# Side-chain swaps in a nanobody against RsbRD

The target was the RsbT co-antagonist protein RsbRD N-terminal domain-containing protein from a Deltaproteobacteria bacterium.

Target sequence: MEDLVINELTAIKTMVIRWKEAYLRDAPLDGGGEFLVEEFREEVTSYVVPYVRRLFENKYLNEAEVSDFLGSCYLQVEELQNALEELEHSWLRIVDKG

Starting nanobody, numbered sequentially along the chain: QVQLVESGGGVVQPGRSLRLSCAASGSVSTISVMGWYRQAPGKQRELVASIRIEGGKTNYADSVKGRFTISRDNSKNTMYLQMNSLKPEDTAVYYCYARSIDISDIARSTPELYWGQGTQVTVSS

Predicted complex (target, then binder):
Amino acid sequence: MEDLVINELTAIKTMVIRWKEAYLRDAPLDGGGEFLVEEFREEVTSYVVPYVRRLFENKYLNEAEVSDFLGSCYLQVEELQNALEELEHSWLRIVDKG
Amino acid sequence: QVQLVESGGGVVQPGRSLRLSCAASGSVSTISVMGWYRQAPGKQRELVASIRIEGGKTNYADSVKGRFTISRDNSKNTMYLQMNSLKPEDTAVYYCYARSIDISDIARSTPELYWGQGTQVTVSS
Repeated sequence: MEDLVINELTAIKTMVIRWKEAYLRDAPLDGGGEFLVEEFREEVTSYVVPYVRRLFENKYLNEAEVSDFLGSCYLQVEELQNALEELEHSWLRIVDKG
Repeated sequence: QVQLVESGGGVVQPGRSLRLSCAASGSVSTISVMGWYRQAPGKQRELVASIRIEGGKTNYADSVKGRFTISRDNSKNTMYLQMNSLKPEDTAVYYCYARSIDISDIARSTPELYWGQGTQVTVSS
């Protein structure tokens, strides 16, 4: 894999992580997180997948490298889902006791 | 920086209609999605409807499909929710929401989410 390609994939992965952090920062804690997770998944699918597919079609990446990179990006979507569910469960416990 | 201001809430009888408005101001050219959430007393906040600015794709909660319509007026940076055939279970605070991202430099941008202060809709006989 060329150094330029490595740098570009690293930049894209950093962007995906920043997107996750922004959703976590700005999400309401009192519900609705499921729909924000779907929006984040759609962003990855709409902006990251076509770029990585083009790298594959132009022989910059093989199939395993595509699968590994996209898997790592979608793992961020799963991490957002888990984090929002935990925050929402904690909020429900506070409201029930108060 | 985006500010959202809701209007159009009120008290109505079941079966009637209301139209909610959400005016966006500030850095509105970067808004990519707008929508409505609602929260009834003692319930979690839930999506009602959303619209993507590019392409106009809409999404609706199952409970409002066929009764509510989301739309926007590009010239006024205003989004609307037409609520027909209102039911008591539609009673809630309705929040306008927007997501912004600068698609001209997507790799360096961070999405921002913005929420309005909410407008009360009460459906009561």

All structures and binding outcomes here were computed with a model, not measured.

## 1. Positions 52 and 113

A variant of the starting binder carried lysine in place of Arg52 (CDR2) and glutamate in place of Leu113 (CDR3). It was predicted to be the weaker binder. Arg52 had formed a salt bridge with the target's Glu43, and Leu113 had rested against its Tyr23 and Asp26. The variant could not be placed reliably. Glutamate may have been repelled by Asp26, but the swaps were not tested separately.

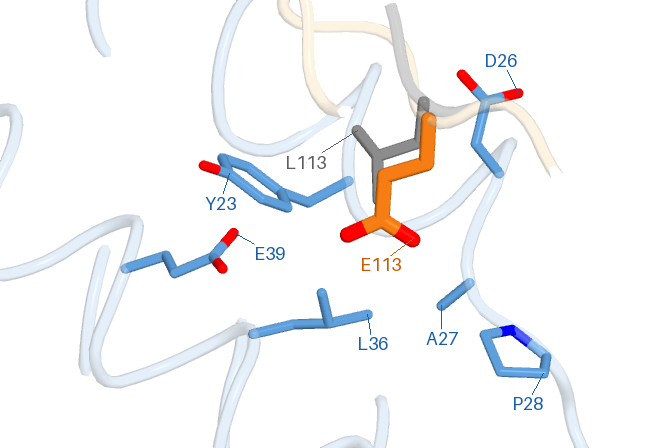
Glutamate in place of Leu113, laid onto the earlier pose near target Tyr23, Asp26 and Leu36, with the old side chain gray, the new one orange and target residues blue. These views use one predicted model apiece and draw its polar contacts as dashes; only those that persist from model to model count as bonds in the text.

## 2. Positions 107 and 110

With tyrosine in place of Ala107 and alanine in place of Thr110, both in CDR3, the predicted interaction was greatly strengthened. Ala107 had only grazed the target's Met15. Tyrosine lay along its Ala11, Ile12 and Met15, hydrogen-bonded to Glu8 and made a backbone hydrogen bond with Arg18. Ala110 settled against Arg18, which threonine had merely brushed. The ring plausibly covered exposed helix surface while the smaller neighbor eased the fit, though neither swap can be credited alone. This variant became the incumbent, the design to beat.

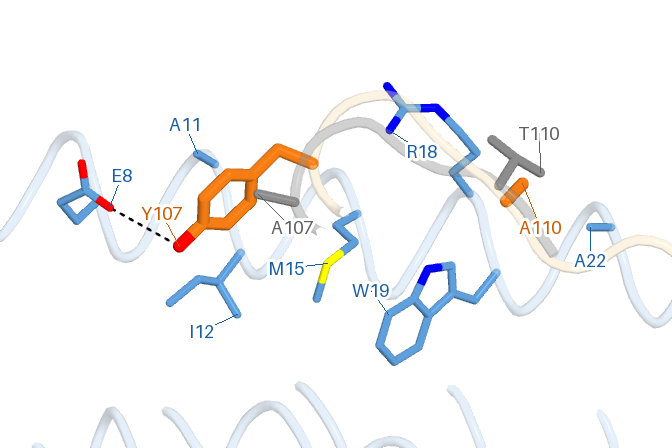
Tyrosine in place of Ala107 and alanine in place of Thr110, with target Glu8, Ala11, Ile12, Met15 and Arg18.

## 3. Position 109

Valine in place of Ser109, in CDR3, lowered predicted affinity. Serine had lightly touched the target's Arg18 and Trp19. Valine made a backbone hydrogen bond with Trp19, but binder Ile106 lost contact with Trp19, and Tyr107 with Met15. The branched side chain may have crowded the loop.

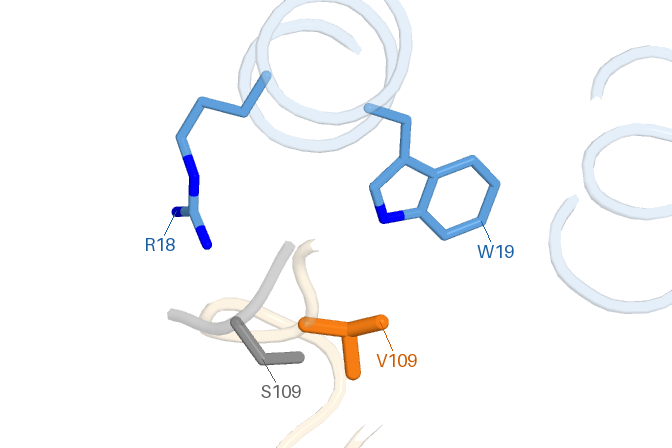
Valine in place of Ser109, with target Arg18 and Trp19.

## 4. Position 113

Against the incumbent, the variant with phenylalanine in place of Leu113 lost on predicted affinity. Leucine had contacted the target's Tyr23, Asp26 and Leu36, with a backbone hydrogen bond to Asp26. Phenylalanine reached Ala22 but gave up Leu36 and that bond, suggesting that shape mattered here as well as hydrophobicity.

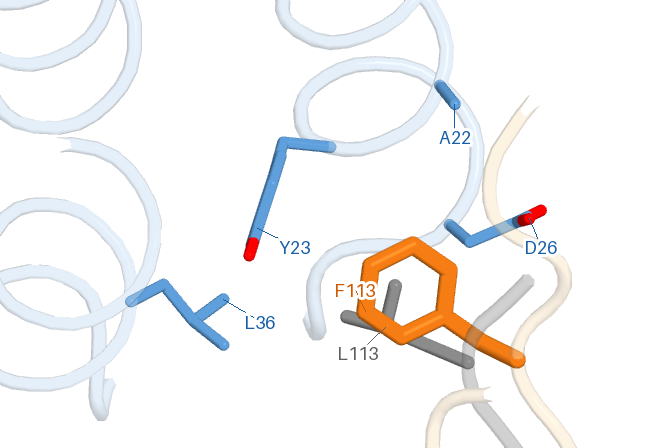
Phenylalanine in place of Leu113, with target Ala22, Tyr23, Asp26 and Leu36.

## 5. Position 113

A variant with threonine in place of Leu113 was built from the incumbent and was modelled as the weaker binder. Of leucine's partners on the target, only Asp26 remained, and faintly. Threonine was probably too short and polar to cover Tyr23 and Leu36.

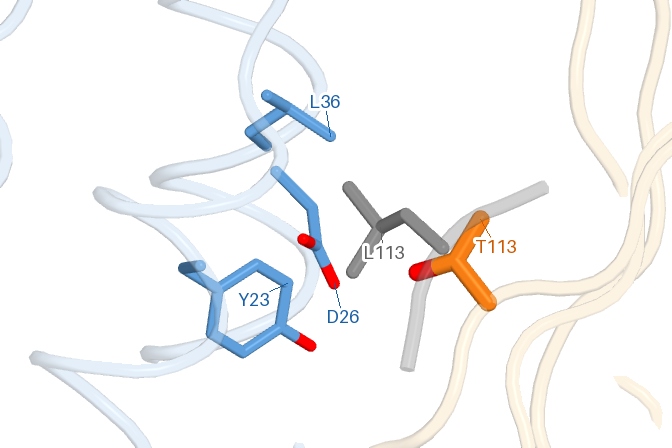
Threonine in place of Leu113, with target Tyr23, Asp26 and Leu36.

## 6. Position 113

Once arginine stood in place of Leu113, the predicted interaction was severely undermined. Arginine formed salt bridges with the target's Asp26 and Asp30 but left Tyr23 and Leu36. The pose shifted, and binder framework residue Tyr37 lost the target's Gly32 and Phe35. Complementary charge apparently could not replace the nonpolar fit.

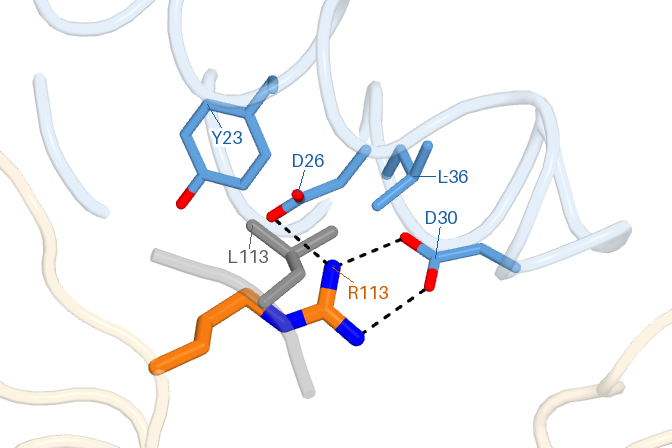
Arginine in place of Leu113, with target Tyr23, Asp26, Asp30 and Leu36.

## 7. Positions 107 and 111

Serine in place of Tyr107, together with alanine in place of Pro111 in CDR3, left predicted affinity about unchanged. Serine kept only the backbone bond to the target's Arg18, and alanine kept Trp19 while losing Ala22 and Tyr23. New contacts from binder Ile101 and Ile103 may have compensated. The incumbent stayed.

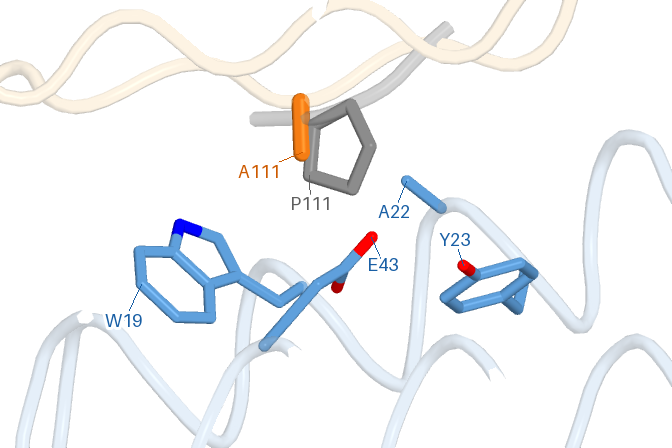
Alanine in place of Pro111, with target Trp19, Ala22, Tyr23 and Glu43.

## 8. Position 113

The variant with histidine in place of Leu113 lost to the incumbent on computed affinity. Histidine retained the target's Tyr23 and Asp26 and added a hydrogen bond to Asp26, but missed Leu36. Binder Arg99 also lost its hold on Tyr23. The added polar contact seemingly did not repay these losses.

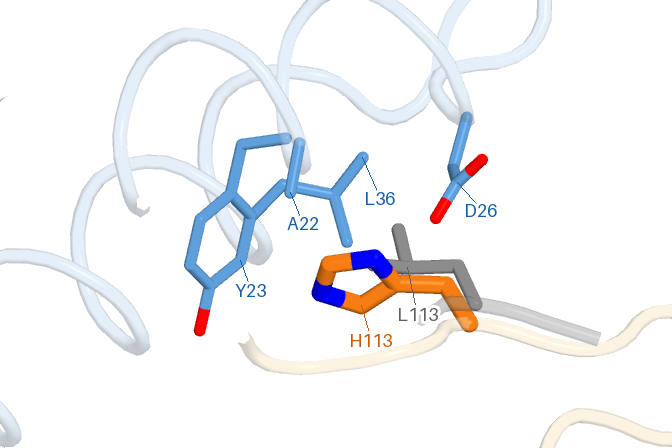
Histidine in place of Leu113, with target Ala22, Tyr23, Asp26 and Leu36.

## 9. Positions 108 and 113

Built with glycine in place of Arg108 (CDR3) and alanine in place of Leu113, this variant was expected to be the weaker binder. Position 108 only skimmed the target's Arg18 either way. Alanine held Asp26 but reached neither Tyr23 nor Leu36. That gap was a plausible cause, although glycine may also have loosened the loop.

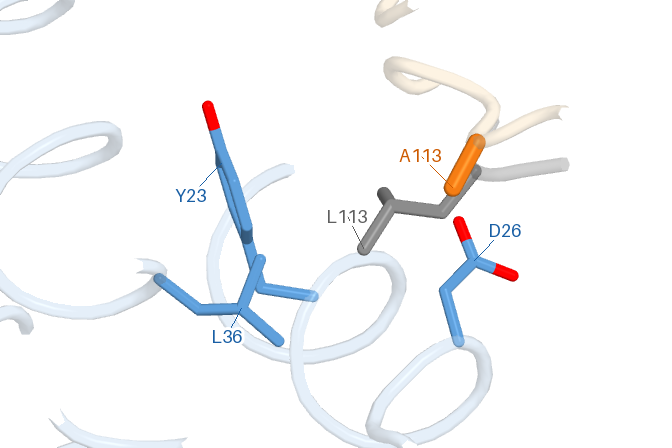
Alanine in place of Leu113, with target Tyr23, Asp26 and Leu36.

## 10. Positions 106 and 113

With proline in place of Ile106 (CDR3) and arginine in place of Leu113, the modelled interaction was badly undermined. Ile106 had nestled against the target's Met15, Trp19 and Tyr47, and the variant had no dependable binding position. Arginine alone had already been very costly, so proline's share was unclear.

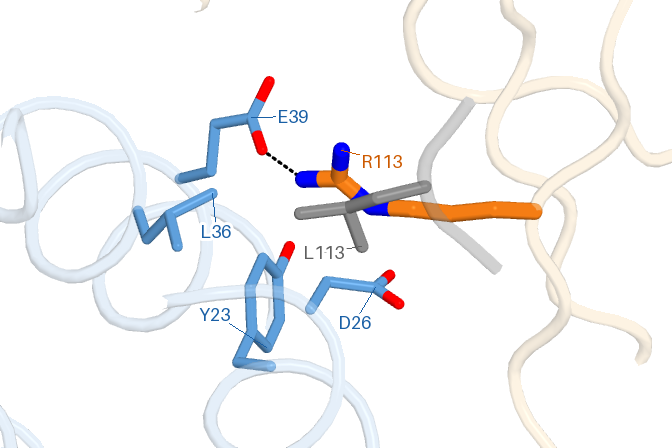
Arginine in place of Leu113, with target Tyr23, Asp26, Leu36 and Glu39.

## 11. Position 109

Phenylalanine in place of Ser109 sharply lowered predicted affinity. The ring gained contact with the target's Met15 and Trp19, but binder Ile101 and Ile106 both lost Trp19, and Tyr107 lost Ile12. As with valine, extra bulk seemed to displace useful neighbors.

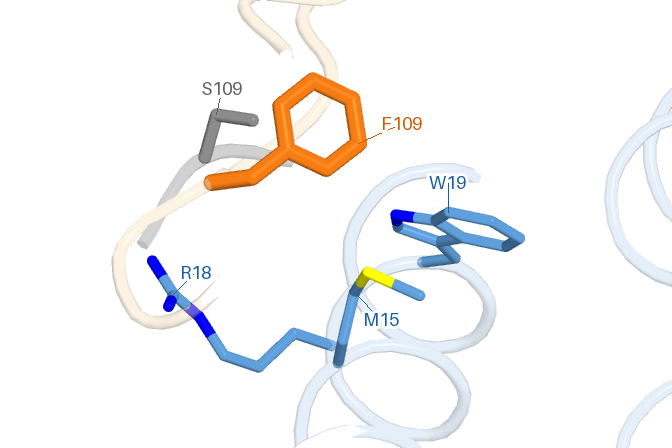
Phenylalanine in place of Ser109, with target Met15, Arg18 and Trp19.

## 12. Position 103

The variant with leucine in place of Ile103, in CDR3, roughly tied with the incumbent on predicted affinity. Both side chains leaned on the target's Tyr47, as might be expected of similar hydrophobic residues. Binder Tyr107 lost its hydrogen bond to Glu8 while Ser109 gained a backbone bond with Arg18. The swap was not kept.

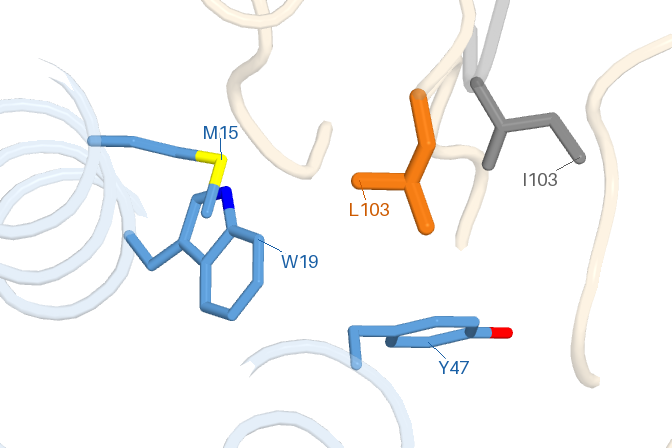
Leucine in place of Ile103, with target Met15, Trp19 and Tyr47.

## 13. Positions 107 and 110

A variant with serine in place of Tyr107 and glycine in place of Ala110 was predicted to be much the weaker binder. The tyrosine's contacts with the target's Glu8, Ala11, Ile12 and Met15 vanished, and neither position engaged Arg18 firmly. Since Ser107 had been tolerated alongside Ala111, losing the ring was probably not the whole explanation. Glycine's flexibility may have contributed.

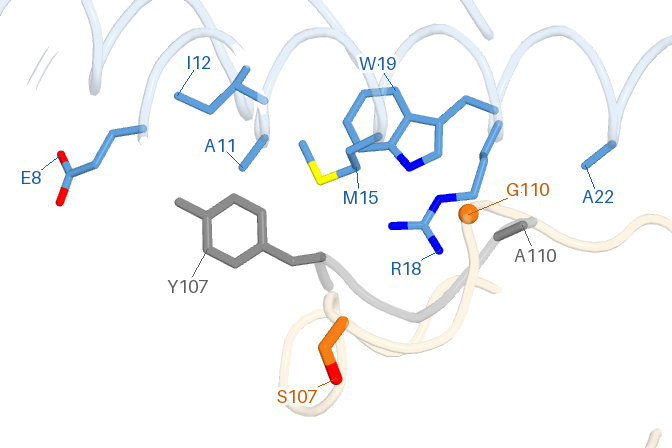
Serine in place of Tyr107 and glycine in place of Ala110, with target Glu8, Ala11, Ile12, Met15, Arg18 and Trp19.

## 14. Positions 33 and 113

Once asparagine was put in place of Val33 (CDR1) and glutamate in place of Leu113, the computed interaction was greatly undermined. Val33 had been at the fringe of the target's Glu39. No trustworthy complex emerged, as in the earlier variant with Glu113. Repulsion from the target's Asp26 would fit both cases, though neither isolated it.

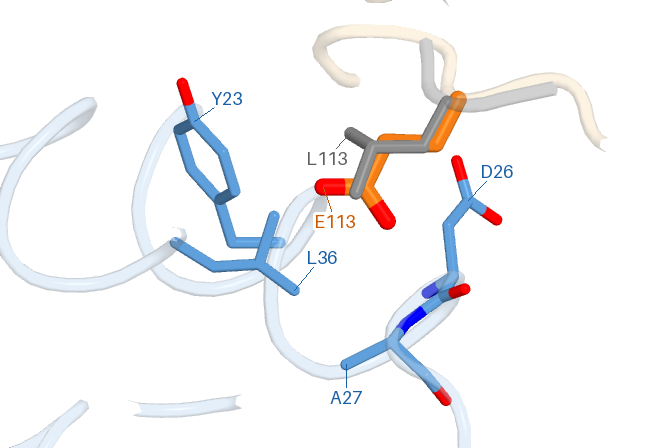
Glutamate in place of Leu113, laid onto the earlier pose near target Tyr23, Asp26, Ala27 and Leu36.

## 15. Position 111

Leucine in place of Pro111 raised predicted affinity. Both residues contacted the target's Trp19, Ala22 and Tyr23, so the partners alone did not explain the gain. Leucine may have filled this nonpolar patch better or let the loop relax: binder Ile103 reached Trp19, Ile106 traded Trp19 for Ala11, and Ser109 reached Met15. This variant became the incumbent.

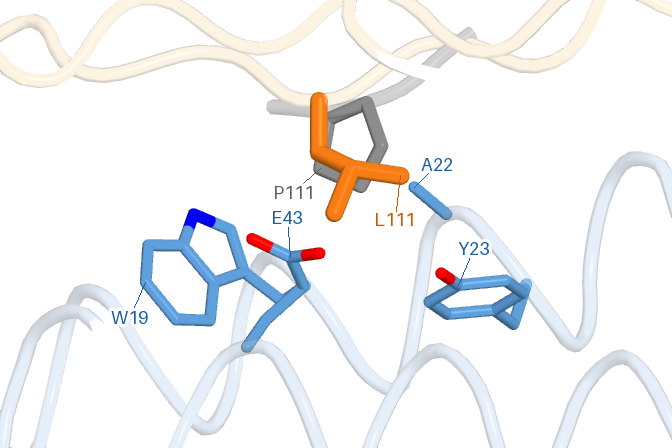
Leucine in place of Pro111, with target Trp19, Ala22, Tyr23 and Glu43.

## 16. Position 113

Against the new incumbent, the variant with lysine in place of Leu113 lost heavily on predicted affinity. Lysine abandoned the target's Tyr23 and scarcely met Asp26, while binder framework residue Gln39 lost its hydrogen bond to Asp30. Again, a positive charge appeared to be a poor substitute for leucine's fit.

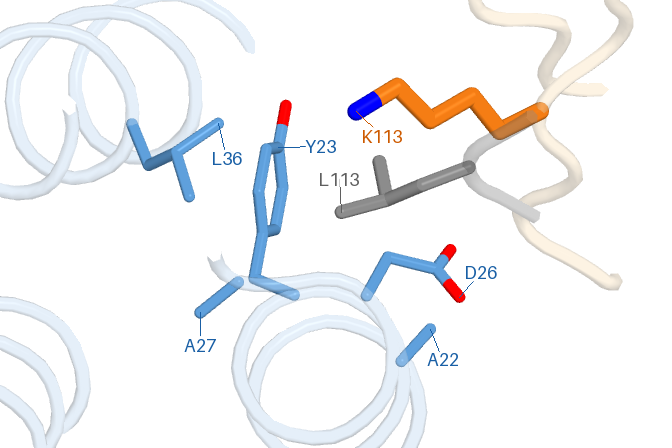
Lysine in place of Leu113, with target Tyr23, Asp26 and Leu36.

## 17. Positions 52 and 106

The variant built with isoleucine in place of Arg52 and valine in place of Ile106 was modelled as the weaker binder. Ile52 touched the target's Glu42 but could not reproduce arginine's salt bridges to Glu42 and Glu43. The shorter Val106 only brushed Ala11 and Met15 and lost the backbone bond to Arg18. The pose shifted, and either swap could have been responsible.

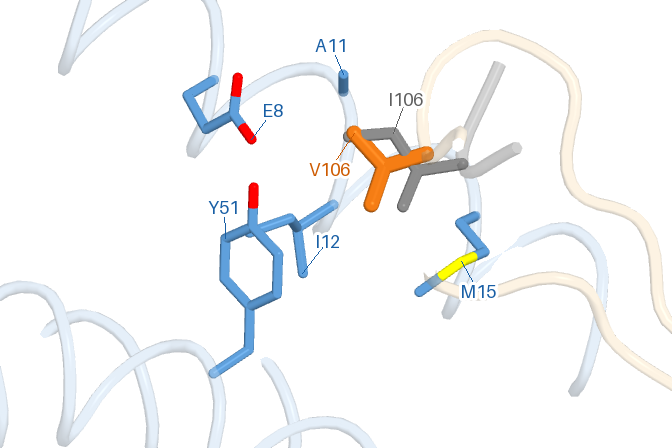
Valine in place of Ile106, with target Glu8, Ala11, Ile12 and Met15.

## 18. Position 103

With histidine in place of Ile103, the predicted interaction was strengthened. Histidine kept isoleucine's contacts with the target's Trp19 and Tyr47, and added a hydrogen bond to Glu43 and a backbone bond with Tyr47. A polar ring likely suited this border between aromatic and acidic surface, where leucine had offered no advantage. This variant became the incumbent.

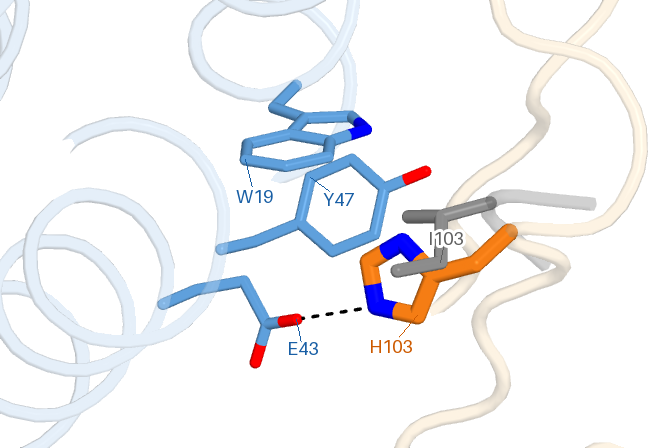
Histidine in place of Ile103, with target Trp19, Glu43 and Tyr47.

## 19. Position 113

Arginine in place of Leu113, now on the His103 incumbent, greatly lowered predicted affinity. Leucine had still been seated against the target's Tyr23 and Asp26, whereas the variant's placement was too uncertain to read contacts from. The changes elsewhere in CDR3 had not made arginine tolerable.

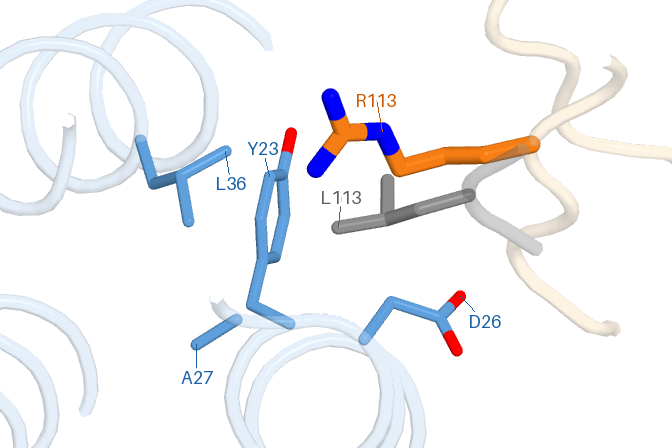
Arginine in place of Leu113, with target Tyr23, Asp26, Ala27 and Leu36.

## The resulting design

The best design came from variant 18 and carried His103, Tyr107, Ala110 and Leu111. It had a confidently modelled interface and was predicted to bind far better than the starting nanobody.

Final sequence: QVQLVESGGGVVQPGRSLRLSCAASGSVSTISVMGWYRQAPGKQRELVASIRIEGGKTNYADSVKGRFTISRDNSKNTMYLQMNSLKPEDTAVYYCYARSIDHSDIYRSALELYWGQGTQVTVSS

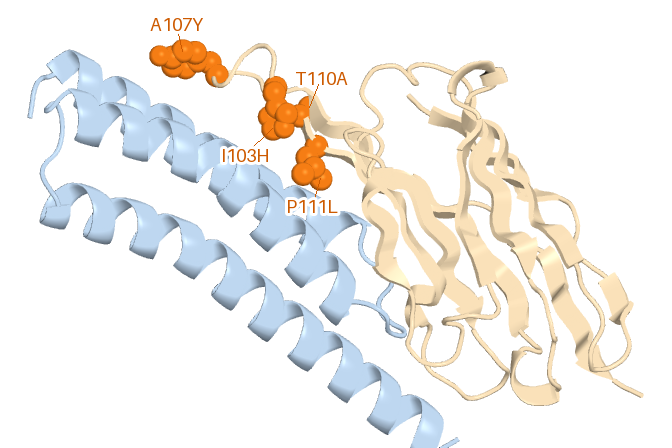
The final complex, with the target pale blue, the binder pale orange and side chains that differ from the start as orange spheres.

## What this target wants from a binder

The predictions favored a CDR3 that covered the target's nonpolar helix surface. Leucine was preferred at binder position 111, against Trp19, Ala22 and Tyr23, and at 113, against Tyr23 and Asp26. Histidine suited 103, combining aromatic contact with a hydrogen bond to Glu43. Tyr107 and Ala110 were favored as a pair, with a small serine at 109 and Ile106 retained against Met15.

Binder Arg52, Lys57 and Arg99 supplied positive charge to the target's acidic patch of Glu39, Glu42 and Glu43. Framework residues Gln39, Gln44, Arg45 and Trp115 held the target's stretch from Asp26 to Gly32. These roles rested mainly on modelled contacts, since none of these residues was swapped alone.

The predictions argued against bulkier hydrophobic residues at 109 and against every tested replacement for Leu113, especially arginine and lysine, despite the nearby acids. New contacts tended to be favored when they preserved the surrounding fit.